# An antibody Fv against the acyl carrier protein of the Bacillus cereus group

The target, acyl carrier protein: MMMGYNPMEVRKRTLEIIAELTEQEVENLDETSTLTDLGVDSLMALEIAVHLEREFDIFLSEEDLANIETIDDILDIYKGID

The starting Fv, numbered sequentially along each chain: VH: QVQLVQSGAEVKKPGSSVKVSCKTSGGSLKRIAVNWVRQAPGQGPEWMGRVFIYYAKTNYAQKFQGRITITADKSTSTAYMELSSLTSEDTAIYYCARAVVYGGGRAFGYWGQGTLVTVSS VL: QSVLTQPPSASGTPGQRVTISCSGSSSNIGSNYVNWYQHLPGTAPKLLMSSDFNLASGVPARFSGSKSGTSASLAISGLRSEDEADYYCASYDDGSSDRVFGGGTKLTVL

Every structure and binding change here is a computational prediction, unconfirmed by measurement.

## Aromatic positions in the loops

Our first trial is heavy-chain Phe52Asp, and as a result, predicted affinity decreases. The edit replaces a hydrophobic ring in CDR-H2 with a small negative group, plausibly a poor match for so acidic a target. Neither this variant nor the starting design, our baseline, settles into a reliable pose, so that remains a guess.

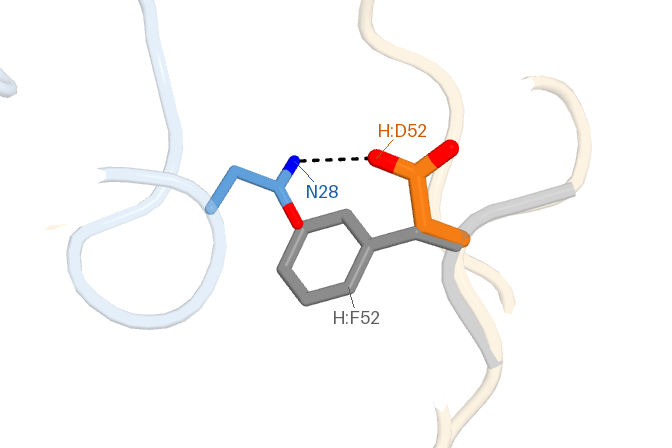
Heavy-chain Phe52Asp with target Asn28, the old binder overlaid on the new pose, showing the old side chain in gray, the new in orange and the target in blue. Dashes in these pictures mark polar contacts in a single prediction; some don't hold up in repeat predictions, and the text doesn't count them.

Next comes light-chain Tyr92Trp, which according to the prediction leaves the binder about as good at holding the target. CDR-L3 gets a larger ring, but the placement stays uncertain and we have no contacts to compare. We keep the baseline.

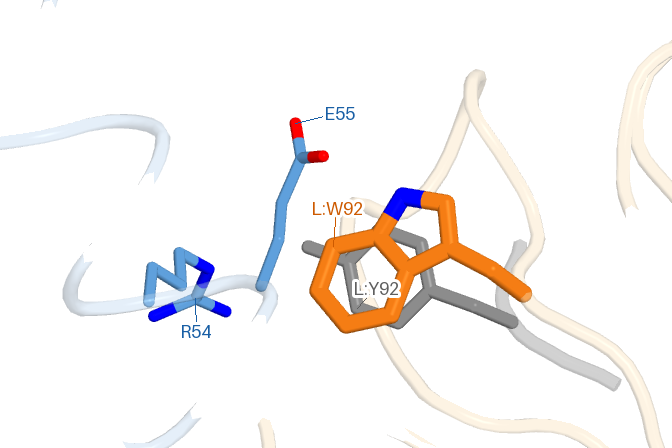
Light-chain Tyr92Trp with target Arg54 and Glu55, the old binder overlaid on the new pose.

For heavy-chain Phe52Tyr/Tyr110Leu, computed binding strength seems lower than for the baseline. CDR-H2 gains a hydroxyl, while CDR-H3 trades an aromatic side chain for an aliphatic one. The pose is still unresolved, and we cannot divide the loss between the two edits.

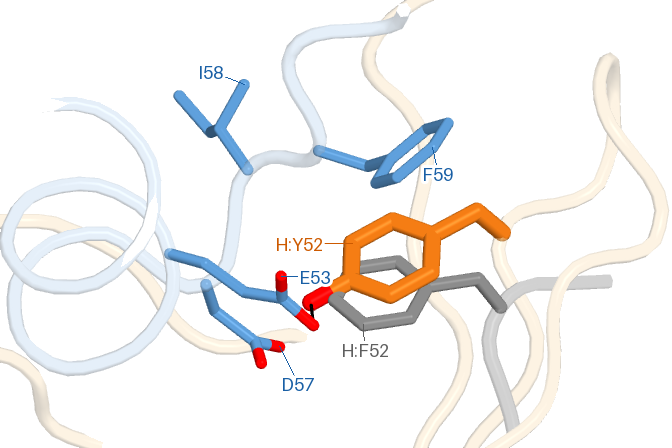
Heavy-chain Phe52Tyr with target Glu53, Asp57, Ile58 and Phe59.

With heavy-chain Tyr110Phe in place, the target is predicted to be engaged worse than by the baseline. Only the hydroxyl is removed, which suggests that it contributes something, although without a dependable pose we cannot name its partner.

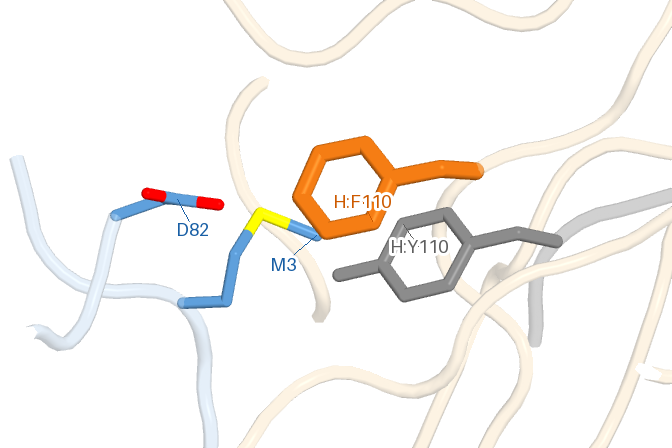
Heavy-chain Tyr110Phe with target Met3 and Asp82.

## CDR-H1 and the light-chain loops

The heavy-chain Ser28Asn mutant should, by the calculation, bind the target more avidly than the baseline. We now have a well-defined complex, in which this CDR-H1 asparagine rests against target Ile81, near the C-terminus, and shares a main-chain hydrogen bond with it. Since serine has the same backbone groups, asparagine may help through its packing or by favoring a suitable loop shape. This becomes our baseline.

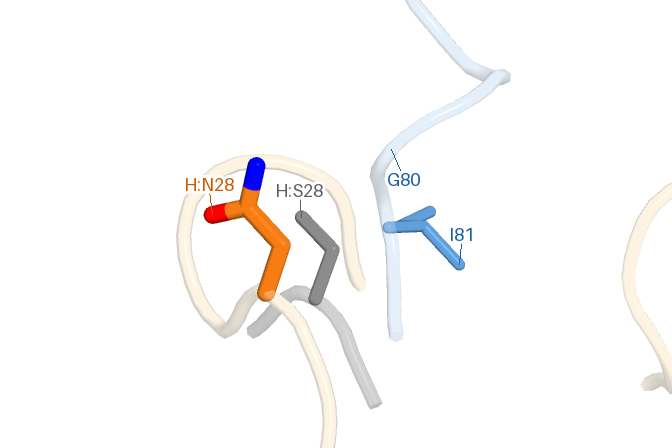
Heavy-chain Ser28Asn with target Gly80 and Ile81.

Relative to that baseline, light-chain Tyr33Lys/Tyr92Val makes the Fv a far poorer binder in the prediction. Tyr33, in CDR-L1, hydrogen-bonds to target Glu9, and Tyr92 lies against target Arg54. With both rings gone, the pose becomes uncertain. Lysine could in principle pair with glutamate, but this combination shows no such benefit, and either edit could be responsible.

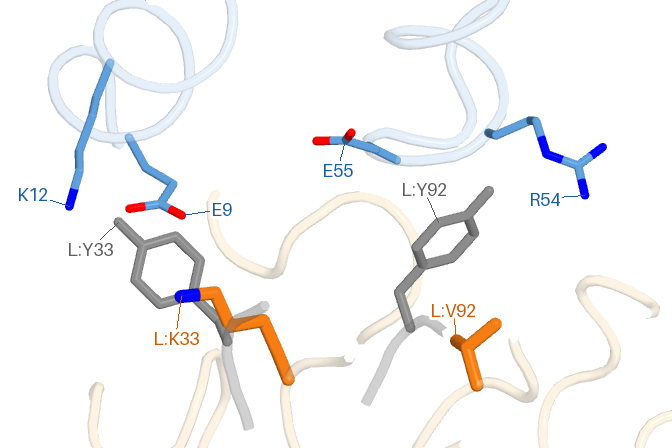
Light-chain Tyr33Lys/Tyr92Val with target Glu9, Lys12, Arg54 and Glu55.

As a result of heavy-chain Arg31His, modelled affinity increases. The arginine in CDR-H1 forms a salt bridge with target Asp64 and leans on target Ile77, Tyr78 and Ile81. Histidine keeps the Ile77 contact and hydrogen-bonds to the backbone of target Phe59.

Now look at the neighbors. Heavy-chain Lys30 takes over the salt bridge to Asp64, heavy-chain Ile32 meets Ile81, and heavy-chain Val2 reaches target Asp82. The compact ring seems to let the loop settle while other residues assume arginine's jobs. We carry it forward.

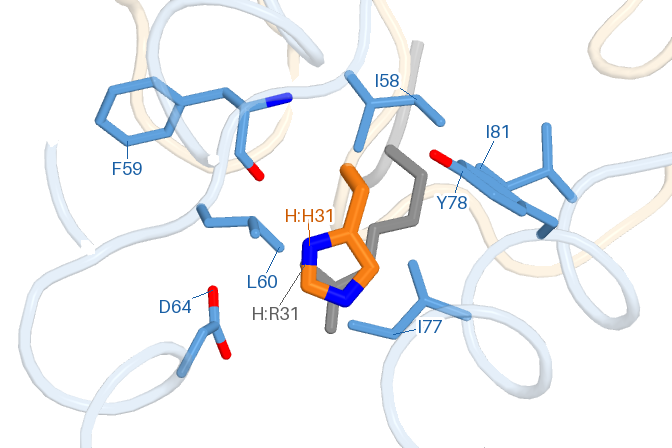
Heavy-chain Arg31His with target Ile58, Phe59, Leu60, Asp64, Ile77, Tyr78 and Ile81.

According to the prediction, light-chain Ser51Gly makes the binder much worse at holding the target. This CDR-L2 serine only grazes target Glu9, yet without it the complex loses its defined pose. So faint a contact does not explain the drop, though glycine may loosen the loop.

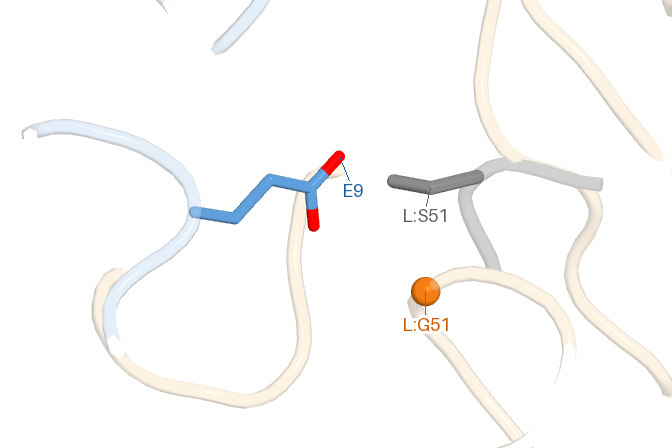
Light-chain Ser51Gly with target Glu9.

## CDR-H3 and the edge of CDR-H1

Predicted binding strength for heavy-chain Ala99Ile seems far lower than for the baseline. Alanine, at the base of CDR-H3, sits against target Asp57, and isoleucine leaves no trustworthy pose. A bulky, branched hydrocarbon probably crowds that aspartate where a methyl group fits.

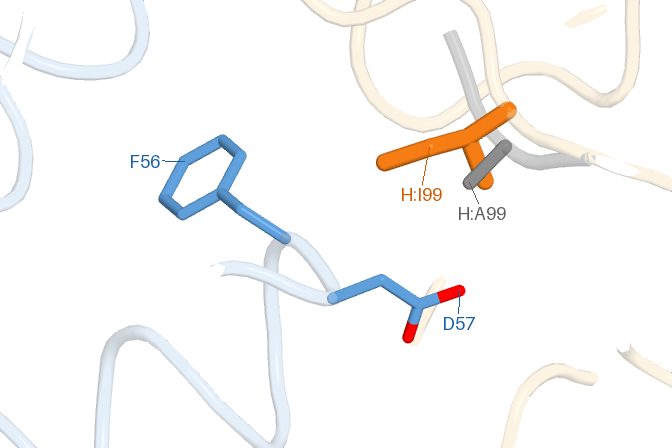
Heavy-chain Ala99Ile with target Phe56 and Asp57.

One position along, with heavy-chain Val100Ile in place, the modelled target is engaged better than by the baseline. Valine just brushes target Asp82, while isoleucine brushes both Asp82 and target Phe56. The extra carbon may fill a little space or steady the loop, but these contacts are too light to account firmly for the gain. Ile100 joins the baseline.

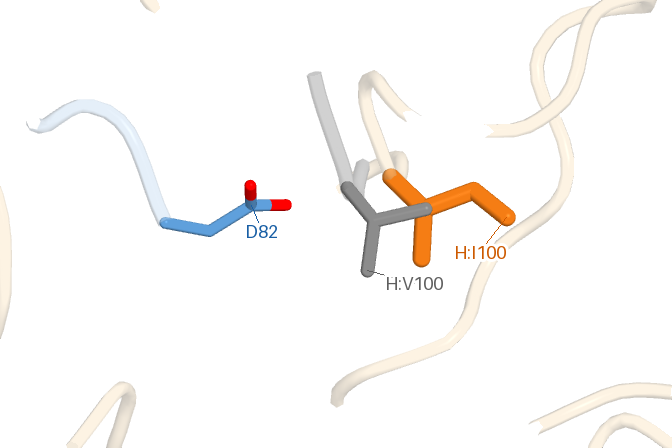
Heavy-chain Val100Ile with target Asp82.

The heavy-chain Val34Ile mutant is expected to bind the target less avidly than the baseline. This is the same chemical change, now in CDR-H1, where neither residue makes a lasting contact with the target. The cause is presumably indirect, perhaps tighter packing beneath the loop. We keep valine.

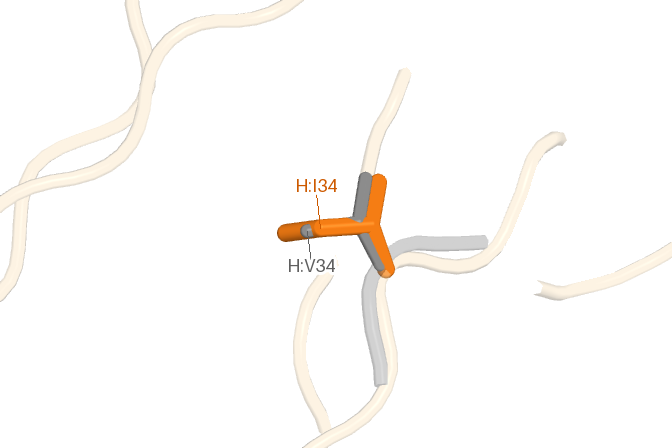
Heavy-chain Val34Ile, with no target residue near enough to draw.

Relative to the baseline, heavy-chain Tyr102Arg gives a much poorer predicted binder. The CDR-H3 tyrosine skims target Glu9 and Asp82. Arginine might suit either acid, but it only skims target Tyr5, Asn6 and Glu9. Meanwhile, heavy-chain Arg106 loses both its packing and its salt bridge with target Asp57.

Light-chain Arg99 picks up a bridge to Asp57, and heavy-chain Asn28 gains contact with target Gly80, but these apparently do not compensate. In this version of the loop, the added charge seems to disturb an existing anchor without finding a partner of its own.

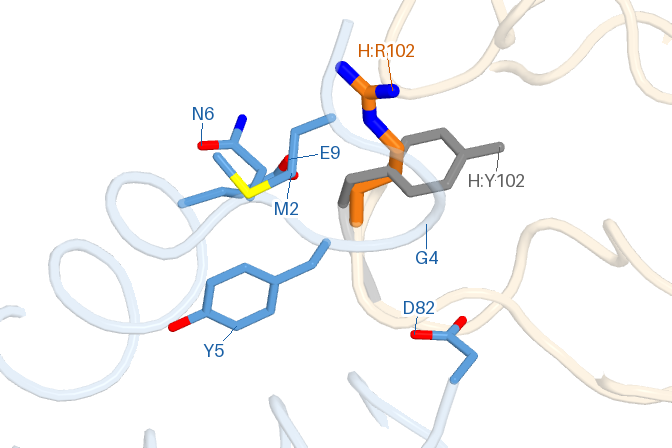
Heavy-chain Tyr102Arg with target Met2, Gly4, Tyr5, Asn6, Glu9 and Asp82.

## CDR-H2, CDR-H3 and their acidic partners

As a result of heavy-chain Lys57Leu/Tyr110Phe, computed affinity falls sharply. In the baseline, Lys57 of CDR-H2 forms a salt bridge with target Glu53 and lies along target Phe59, while Tyr110 contacts and hydrogen-bonds to target Asp82. The edits strip away both polar groups, and the pose is no longer reliable. Tyr110Phe has already scored a loss alone, on the starting design, but we cannot apportion this one.

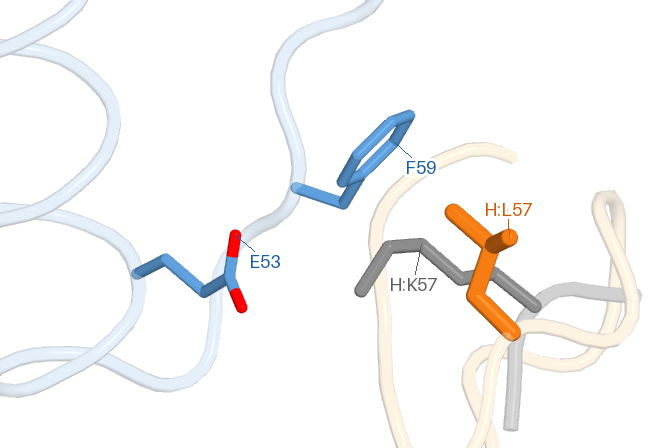
Heavy-chain Lys57Leu with target Glu53 and Phe59.

The prediction for heavy-chain Tyr55Trp/light-chain Tyr33Phe is a binder far worse at holding the target. In CDR-H2, tryptophan preserves the packing on target Phe59 and Ser61 but loses tyrosine's hydrogen bond to target Asp64. Heavy-chain Lys30 loses its bridge to Asp64 too, and light-chain Tyr92 leaves target Arg54.

Light-chain Phe33 does press more closely on target Glu9, and heavy-chain Lys57 adds packing on target Glu53. Extra packing seems a poor exchange for two polar links to Asp64, although neither edit is tested alone.

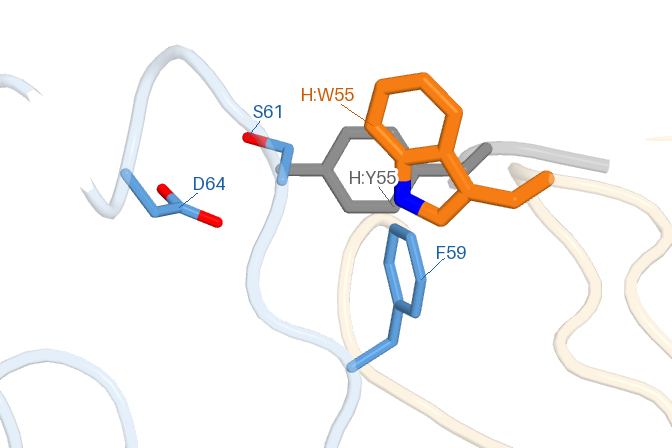
Heavy-chain Tyr55Trp with target Phe59, Ser61 and Asp64.

For heavy-chain Tyr102Arg/Gly104Pro, predicted binding strength seems higher than for the baseline. Where Tyr102 makes only glancing contacts, arginine now forms a salt bridge with target Asp82. Gly104 hardly reaches target Glu9, Glu55 and Phe56, whereas proline nestles against target Arg13 and Phe56. Heavy-chain Arg106 also gains contact with Phe56.

Remember that the same arginine, alone on the same baseline, brings a large predicted loss. Proline restricts the backbone and may hold CDR-H3 so that arginine can reach Asp82. We have no trial of proline alone, so we cannot tell whether arginine adds to the gain. Both edits are carried forward.

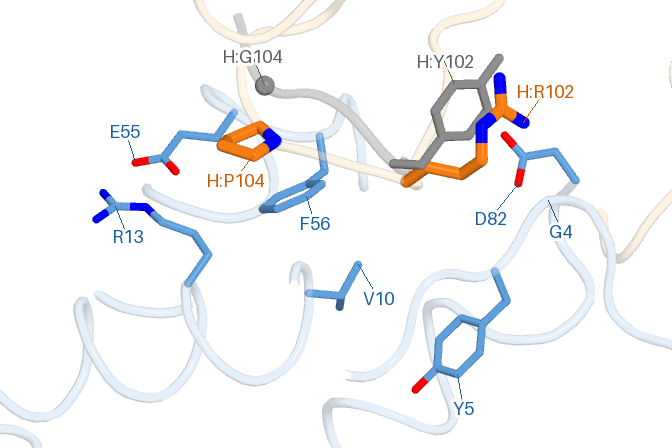
Heavy-chain Tyr102Arg/Gly104Pro with target Gly4, Tyr5, Val10, Arg13, Glu55, Phe56 and Asp82.

## The interface as a whole

The best design overall carries heavy-chain Ser28Asn/Arg31His/Val100Ile/Tyr102Arg/Gly104Pro. It has a well-defined modelled interface and is predicted to bind far better than the starting Fv.

Its sequence: VH: QVQLVQSGAEVKKPGSSVKVSCKTSGGNLKHIAVNWVRQAPGQGPEWMGRVFIYYAKTNYAQKFQGRITITADKSTSTAYMELSSLTSEDTAIYYCARAIVRGPGRAFGYWGQGTLVTVSS VL: QSVLTQPPSASGTPGQRVTISCSGSSSNIGSNYVNWYQHLPGTAPKLLMSSDFNLASGVPARFSGSKSGTSASLAISGLRSEDEADYYCASYDDGSSDRVFGGGTKLTVL

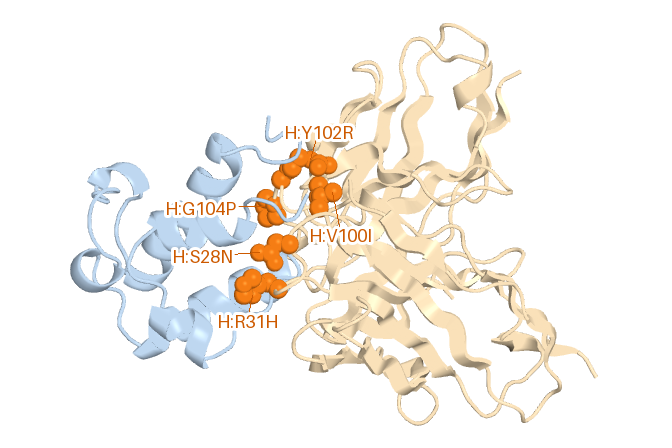
The whole final complex, with the target pale blue, the binder pale orange and the side chains that differ from the start as orange spheres.

So what does this target want? The predictions favor positive charges and hydrogen-bond donors from the heavy chain, placed against its acids. Target Asp57 is central, held by heavy-chain Asn35, Arg50 and Arg106, with a small Ala99 alongside. Arg50 also pairs with target Glu53. Target Asp64 takes heavy-chain Lys30 and Tyr55, and target Asp82 takes heavy-chain Arg102 and Tyr110.

Between these anchors, the predictions favor close packing and backbone hydrogen bonds. Heavy-chain Phe52 and Tyr55 cover target Phe59 with aromatic rings, while a compact His31 bonds to its backbone. Heavy-chain Asn28 bonds to the backbone of target Gly80, Ile32 and Val101 offer aliphatic surface to target Ile81, and Pro104 fits against target Arg13 and Phe56. Isoleucine is preferred at heavy-chain position 100, despite little direct contact.

The predictions disfavor extra bulk at heavy-chain positions 34 and 99, aspartate at 52, removal of the tyrosine hydroxyl at 110, and glycine at light-chain position 51. They also warn against adding charge without regard to the loop that holds it: heavy-chain Arg102 is favored here only together with Pro104.